# Mutating a nanobody against a HAD domain protein

The starting design is a nanobody modelled against a helix and its flanking loops on a HAD domain-containing protein from *Candidatus* Methylopumilus planktonicus.

Target: MKAKYLFLDFDGVLHSSLCADNDRFSKVNLLSQAFISSPCQIIISSSWRFQFTLDQMKKMLPVNISNLIIDVTGDAITAEYARYFEIKQWLTNKQKPFADWMAIDDSVNEFPPDCPNLIATKSSQGITKDQIIELKQWLD

Starting nanobody: QVQLQESGGGLVQAGGSLRLSCAASGSISSKYVMTWYRQAPGKQREWVATMLDVGFIAYASSVEGRFTLSRDNAKNTVYLQMNSLKPEDTAVYYCNLQDEDGDYWGQGTQVTVSS

Predicted structure:
């Protein structure tokens, strides 16, 4: 079975970008439900990667998600659709430029219009059941 | 299989220009990612620029605004136009092509920028 790569943002995905500190990661239990029968490899694409190490970020998350996390994306790239390019650069550096991948992200303008690899969230909500349905369809 | 041939390197005075070519031959997939790297003596290989399969391009900050990638699909050739060259641009420049079948490298072309 070919590996599936999920590029996971934090702010506006795992919690509302407007949330109070004690509400951070309020959406992780909802996200966890997608991986019960269909795991993938997770790469953190969040700007938190510039403030925290991989190990620190894994410790912030429940073990059933942190066990799937294998890496972070690289340095910031100054380009049109910067997040998309950072993801593609990670895949290229792993010699897998055409791997099966999906991103969950609220920064829609950082991806090409109508990008088929983007499960878009609203920053004010984070991930909802609608995006979990999309994620499960890709994982199947 | 795919073979890559770089050309267009040479000696140039600071402020000058060169155009590098990376010509691909063999059984090339319709989708590929093309990347230029460079390596100066005693230094690690440095990313220069990438053209994704869908045509989006990004440059390293050290060359942004001075270097331009372009592609001629009829010739299966990617070009790196290098303007306003600096002594710090002196390196062996390598092209890399990745398609669904493989990861291919040219042998490199020397660029030397004299002060």
């Amino acid at each position: 079975m070919k590996a599936k790569y999920l590029f996971l943002d934090f702010d506006g995905v795992l919690h509302s970008s407007l949330c109070a500190d004690n509400d951070r990661f309020s959406k992780v239990n909802l996200l966890s439900q997608a991986f019960i029968s269909s795991p993938c490899q997770i790469i953190i694409s969040s700007s938190w990667r510039f403030q925290f190490t991989l190990d620190q970020m894994k410790k912030m998350l429940p073990v059933n998600i942190s066990n799937l996390i294998i890496d972070v994306t690289g340095d910031a790239i100054t380009a049109e659709y910067a997040r998309y390019f950072e993801i593609k650069q990670w895949l290229t550096n792993k010699q897998k430029p055409f791997a099966d991948w999906m991103a969950i992200d609220d920064s829609v303008n950082e991806f090409p219009p109508d990008c088929p690899n983007l499960i878009a969230t609203k920053s004010s909500q984070g991930i909802t059941k609608d995006q979990i349905i999309e994620l499960k369809q890709w994982l199947d | 299989q795919v073979q890559l041939q770089e050309s267009g390197g040479g000696l140039v005075q600071a402020g000058g220009s060169l155009r590098l070519s990376c010509a691909a031959s063999g059984s090339i997939s319709s989708k590929y990612v093309m990347t230029w790297y460079r390596q100066a003596p005693g230094k690690q290989r440095e990313w220069v620029a990438t053209m994704l399969d869908v045509g989006f391009i990004a440059y390293a900050s050290s060359v942004e605004g001075r270097f331009t990638l372009s592609r001629d699909n009829a010739k299966n050739t990617v070009y790196l136009q290098m303007n306003s060259l600096k002594p710090e641009d002196t390196a062996v420049y390598y092209c890399n092509l990745q398609d669904e079948d493989g990861d291919y490298w040219g042998q490199g072309t020397q660029v030397t920028v004299s002060s």

Residues are numbered sequentially along each chain, not by an antibody scheme. In the binder's CDR2 loop, Thr50, Leu52, Phe56 and Ala58 gather around target Phe85, which forms an aromatic patch with Tyr81 and Tyr84. Binder Lys31, Asp53 and Glu100 meet target Phe98. In CDR3, Gln98 and Asp103 hydrogen-bond to the target's Thr92 backbone and Gln95, respectively.

Every structure here, and every verdict on whether binding rises, falls or holds, comes from computation rather than measurement.

## Round 1: Gln98Arg and Glu100Gln

Q: What happens when these mutations make CDR3 more positive?

A: Computed binding goes down sharply. Binder Gln98 had hydrogen-bonded to the target's Thr92 backbone and touched Pro97, while Glu100 lay against target Phe98. The variant cannot be placed reliably, so its contacts are unknown, and either mutation could be responsible.

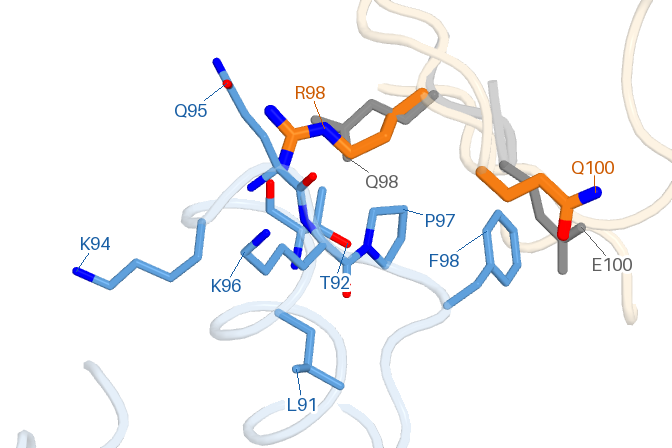
Gln98Arg and Glu100Gln are overlaid on the earlier pose near target Thr92, Pro97 and Phe98, with old side chains gray, new ones orange and target residues blue. Dashes in these pictures mark polar contacts in a single prediction; the discussion ignores those that don't recur across predictions.

## Round 2: Asp53Tyr

Q: How does an aromatic ring fare in place of this CDR2 acid?

A: Asp53Tyr is predicted to be severely damaging. Aspartate rested against target Phe98, but with tyrosine no convincing complex forms in the model. The position may need a short side chain, a negative charge or both.

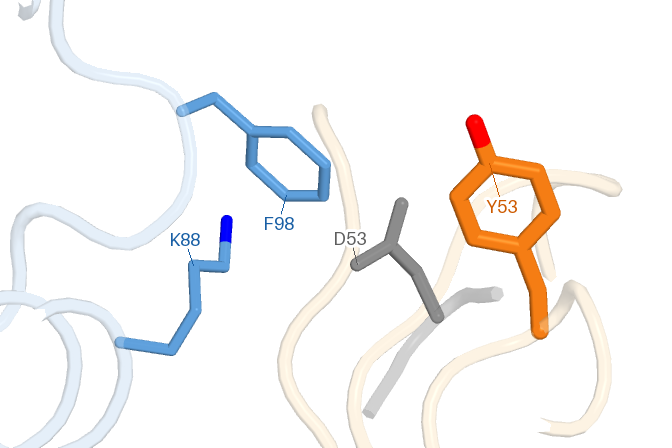
Asp53Tyr is shown with target Lys88 and Phe98.

## Round 3: Glu100Leu

Q: What does leucine do at this CDR3 position?

A: Glu100Leu sends computed binding far down. Leucine might seem a natural partner for target Phe98, which the glutamate touched, yet the binder's placement becomes uncertain. Glutamate's charge or reach may matter more than hydrophobicity.

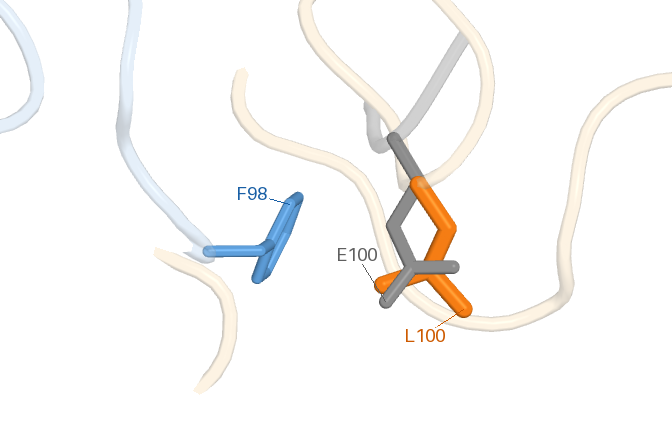
Glu100Leu appears beside target Phe98.

## Round 4: Lys31Tyr

Q: What follows from exchanging this CDR1 lysine for tyrosine?

A: Lys31Tyr is predicted to be highly damaging. Lysine lay against target Phe98, whereas the variant has no dependable fit. A flexible, positive side chain plausibly suits that ring's surroundings better.

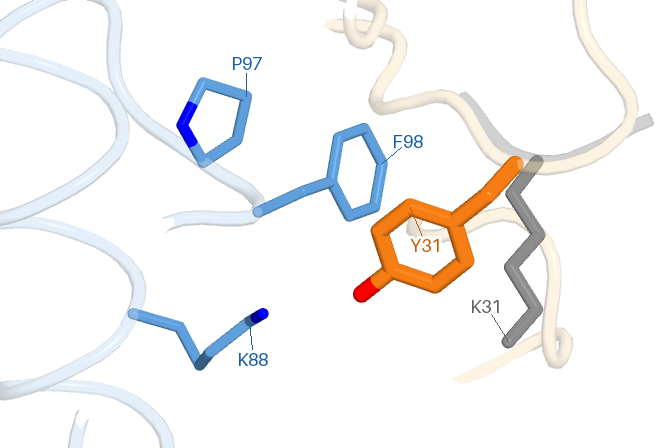
Lys31Tyr is superimposed on the earlier pose near target Lys88, Pro97 and Phe98.

## Round 5: Asp99Met

Q: How does CDR3 respond to methionine in place of aspartate?

A: Computed binding drops steeply with Asp99Met. The aspartate only grazed target Phe98, so direct contacts do not explain why the variant lacks a clear placement. An effect on loop shape is possible.

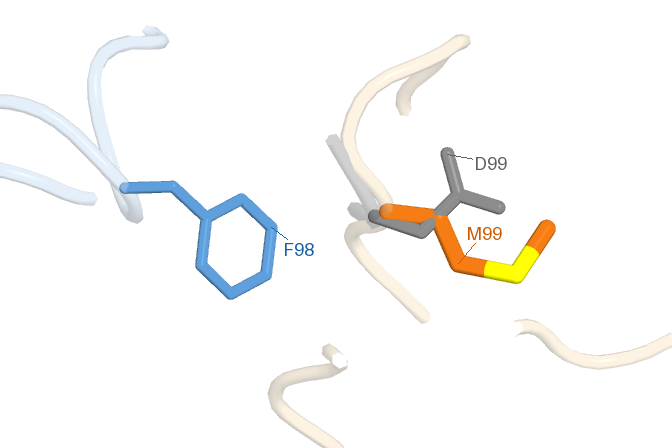
Asp99Met is drawn with target Phe98.

## Round 6: Asp53Asn and Asp99Tyr

Q: What if these aspartates become an amide and an aromatic?

A: The pair is predicted to be very damaging. Binder Asp53 touched target Phe98 and Asp99 brushed it, but their replacements cannot be located with confidence. Lost negative charge may contribute, though asparagine's effect cannot be separated from tyrosine's.

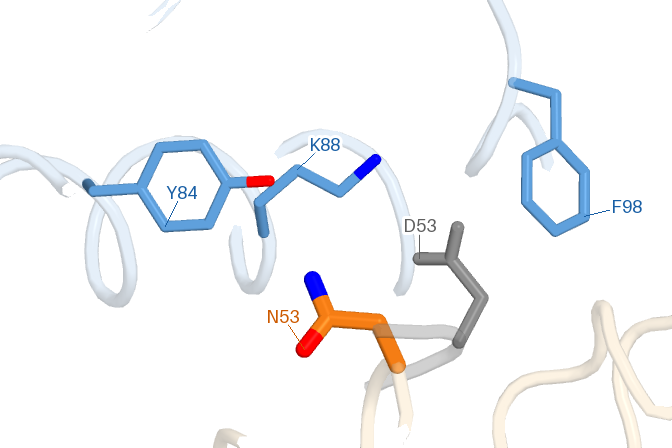
Asp53Asn is laid over the earlier pose with target Tyr84, Lys88 and Phe98.

## Round 7: Lys31Thr, Leu52Val and Asp53Ala

Q: What comes of shortening these CDR1 and CDR2 side chains?

A: Computed binding goes down greatly. Binder Leu52 had nestled against target Tyr84, Phe85 and Lys88, and the other two against target Phe98. Shorter replacements may not reach, but the model offers no trustworthy arrangement to check.

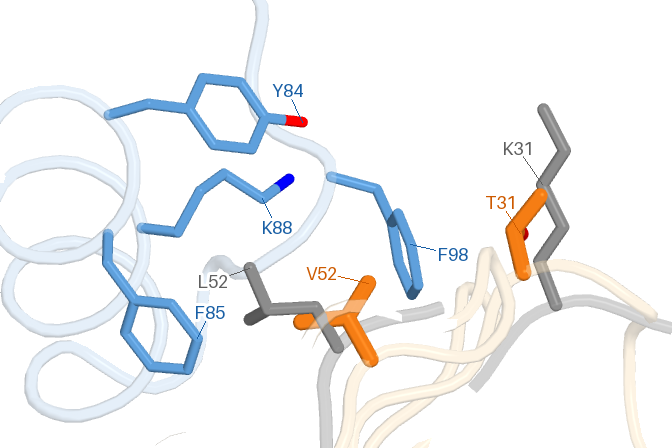
Leu52Val and Lys31Thr are mapped onto the earlier pose beside target Tyr84, Phe85, Lys88 and Phe98.

## Round 8: Thr50Ser and Glu100Met

Q: How do serine in CDR2 and methionine in CDR3 fare together?

A: They are predicted to be strongly damaging, and the complex is left ill defined. Binder Thr50 touched target Phe85 and hydrogen-bonded to Gln89. Serine keeps the hydroxyl and lacks only a methyl, so losing the glutamate beside target Phe98, as in round 3, could be explanation enough.

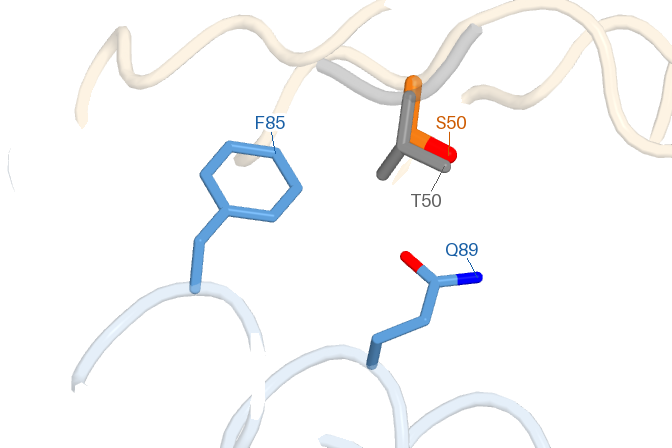
Thr50Ser is overlaid on the earlier pose with target Phe85 and Gln89.

## Round 9: Tyr32Leu, Leu52Gly and Asp99Ile

Q: What results from these mutations, one in each CDR?

A: Computed binding falls a long way, with no reliable placement. Binder Tyr32 and Asp99 only skimmed target Phe98, while glycine deletes the side chain that met target Tyr84, Phe85 and Lys88. That deletion is a suspect, but so is replacing Asp99, given round 5.

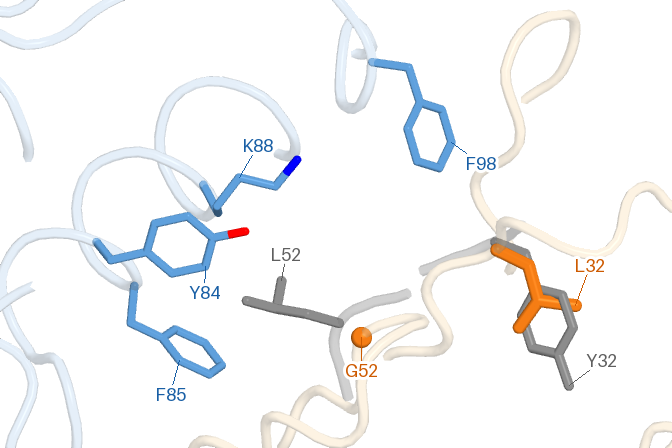
Leu52Gly and Tyr32Leu are set on the earlier pose near target Tyr84, Phe85, Lys88 and Phe98.

## Round 10: Asp53Leu and Phe56Tyr

Q: What if CDR2 trades an acid for leucine and gains a ring hydroxyl?

A: The predicted damage is large. Binder Phe56 sat against target Tyr81, Tyr84, Phe85 and Pro112, and Asp53 against target Phe98. The new contacts are uncertain, and since every earlier variant lacking Asp53 also suffered, tyrosine cannot be singled out.

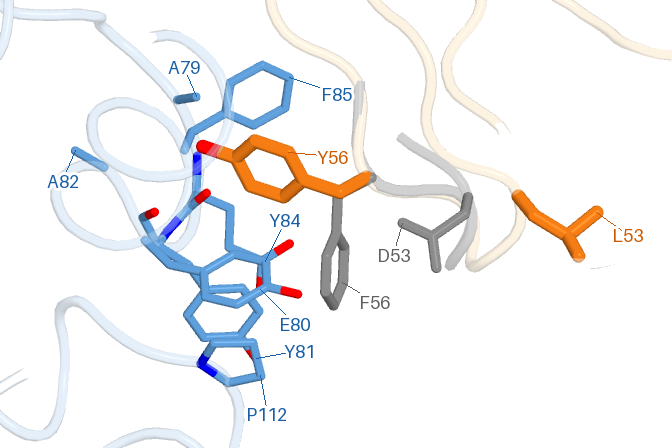
Phe56Tyr and Asp53Leu are superimposed on the earlier pose with target Tyr81, Tyr84, Phe85 and Pro112.

## Round 11: Phe56Leu

Q: How does leucine compare with phenylalanine here in CDR2?

A: Computed binding goes up sharply, and Phe56Leu is carried forward in the best design so far. Leucine still contacts target Tyr81, Tyr84 and Phe85, though no longer Pro112. A smaller, more flexible hydrophobic side chain may settle among those rings more comfortably.

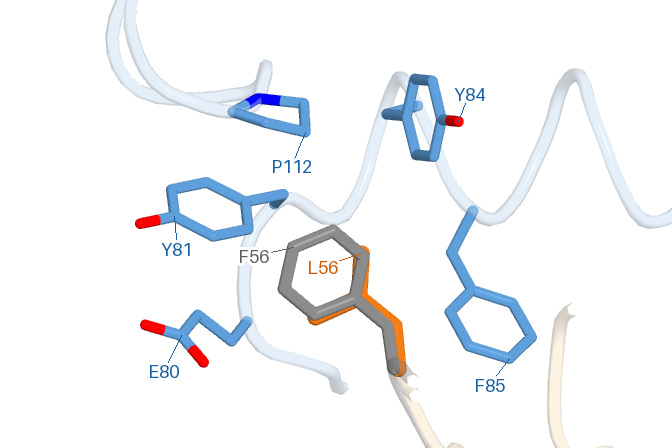
Phe56Leu is shown with target Tyr81, Tyr84, Phe85 and Pro112.

## Round 12: Ser30Arg and Lys31Arg

Q: What do neighbouring arginines in CDR1 do to the best design so far?

A: They are predicted to be advantageous, and both are kept. Binder position 30 has no lasting target contact before or after, while Arg31 takes lysine's place against target Phe98. Its flat, charged guanidinium group may suit the ring, although the gain belongs to the pair.

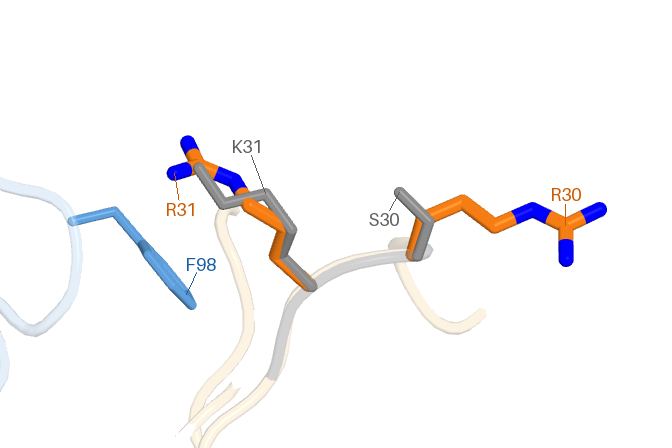
Lys31Arg and Ser30Arg appear with target Phe98.

## Round 13: Ser29Gly, Met34Val and Asp103Ser

Q: What is the effect of these smaller residues in CDR1 and CDR3?

A: Computed binding goes up, so all three join the best design so far. Binder positions 29 and 34 make no persistent target contact in either form. Ser103 still touches target Gln95 but loses aspartate's hydrogen bond to it. The contacts do not explain the gain.

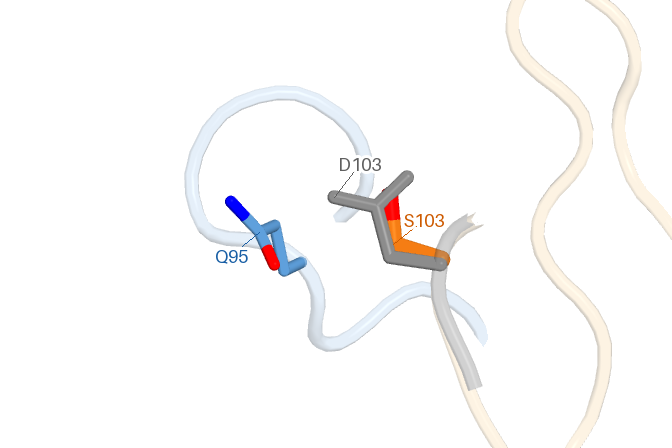
Asp103Ser is drawn beside target Gln95.

## Round 14: Ala58His

Q: What happens when this CDR2 alanine becomes histidine?

A: Ala58His is predicted to be damaging, so alanine stays. Histidine retains the contact with target Phe85 and adds Ile77 and Ala79, but the binder's framework Trp47 parts from target Ile77 and Gln89. The added bulk seems to come at a neighbour's expense.

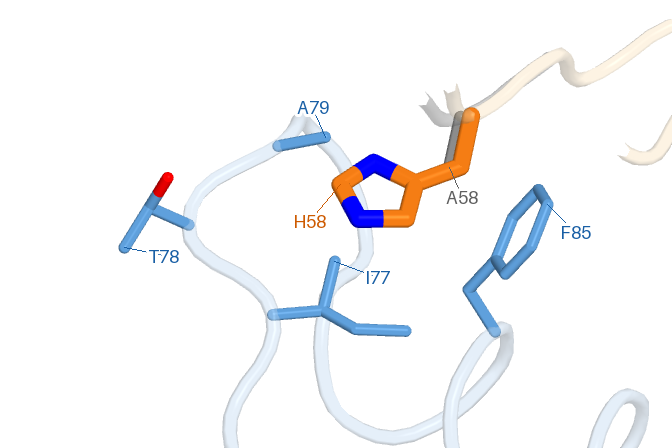
Ala58His is shown with target Ile77, Ala79 and Phe85.

## Round 15: Val33Thr, Ile57Trp and Glu100Asn

Q: How does the binder take a new hydroxyl, indole and amide together?

A: Computed binding goes far down, and none is kept. Binder Val33 touched target Thr92, Ile57 scarcely reached target Ala79 and Phe85, and Glu100 met target Phe98. Without a credible model of the new complex the cause stays open, though losing Glu100 again accompanies a steep fall.

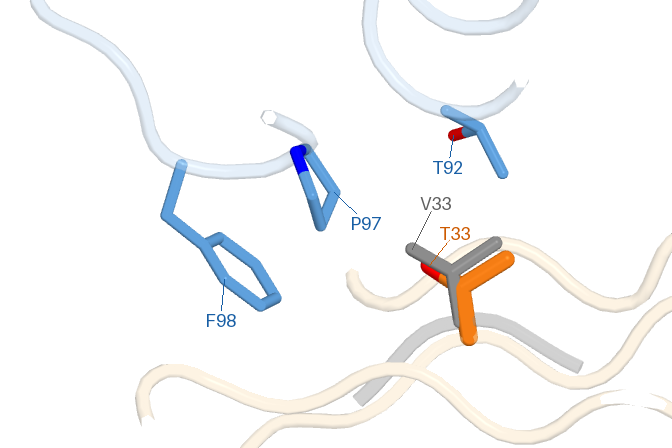
Val33Thr is laid over the earlier pose near target Thr92, Pro97 and Phe98.

## Round 16: Leu52Ser

Q: What does a small polar residue do at this CDR2 position?

A: Leu52Ser is predicted to be severely damaging and is dropped. Leucine pressed against target Tyr84, Phe85 and Lys88, whereas serine merely brushes the rings. Binder Leu56 picks up target Pro112, but Thr50 loses its contact with target Phe85 and its hydrogen bond to Gln89. Leucine's hydrophobic bulk probably anchors this part of the loop.

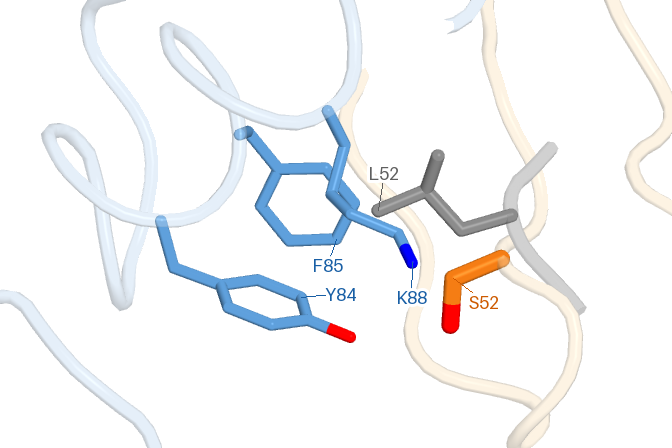
Leu52Ser appears with target Tyr84, Phe85 and Lys88.

## What this target wants from a binder

The best design overall carries Ser29Gly, Ser30Arg, Lys31Arg, Met34Val, Phe56Leu and Asp103Ser. Its interface is confidently modelled, and its predicted binding is far better than the starting design's.

Final nanobody: QVQLQESGGGLVQAGGSLRLSCAASGSIGRRYVVTWYRQAPGKQREWVATMLDVGLIAYASSVEGRFTLSRDNAKNTVYLQMNSLKPEDTAVYYCNLQDEDGSYWGQGTQVTVSS

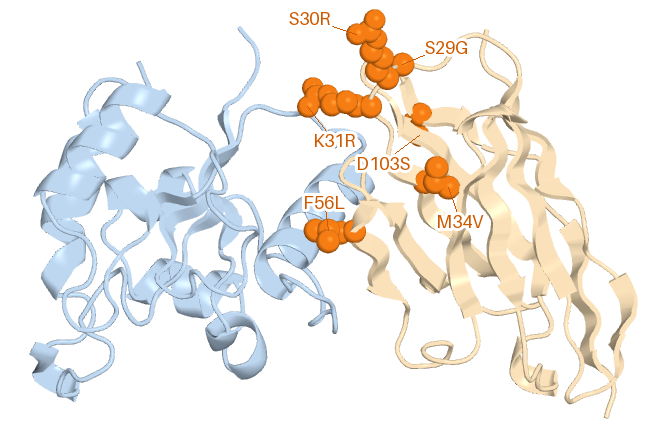
The whole final complex shows the target in pale blue, the binder in pale orange and the mutated side chains as orange spheres.

The predictions favor leucines at binder positions 52 and 56 against the target's aromatic patch. Beside them, they favor keeping a small Ala58, Trp47 against target Ile77 and Gln89, and Thr50 hydrogen-bonded to that glutamine.

Around target Phe98, they favor charged binder residues: arginine or lysine at 31, glutamate at 100, and aspartate at 53, which forms a salt bridge with target Lys88 in the final model. Binder Val33 and Gln98 hold target Thr92, while serine at 103 suffices beside target Gln95.

The predictions disfavor shrinking Leu52, enlarging Ala58, or giving binder positions 31, 53, 99 and 100 aromatic or hydrophobic side chains simply because a target ring is close by.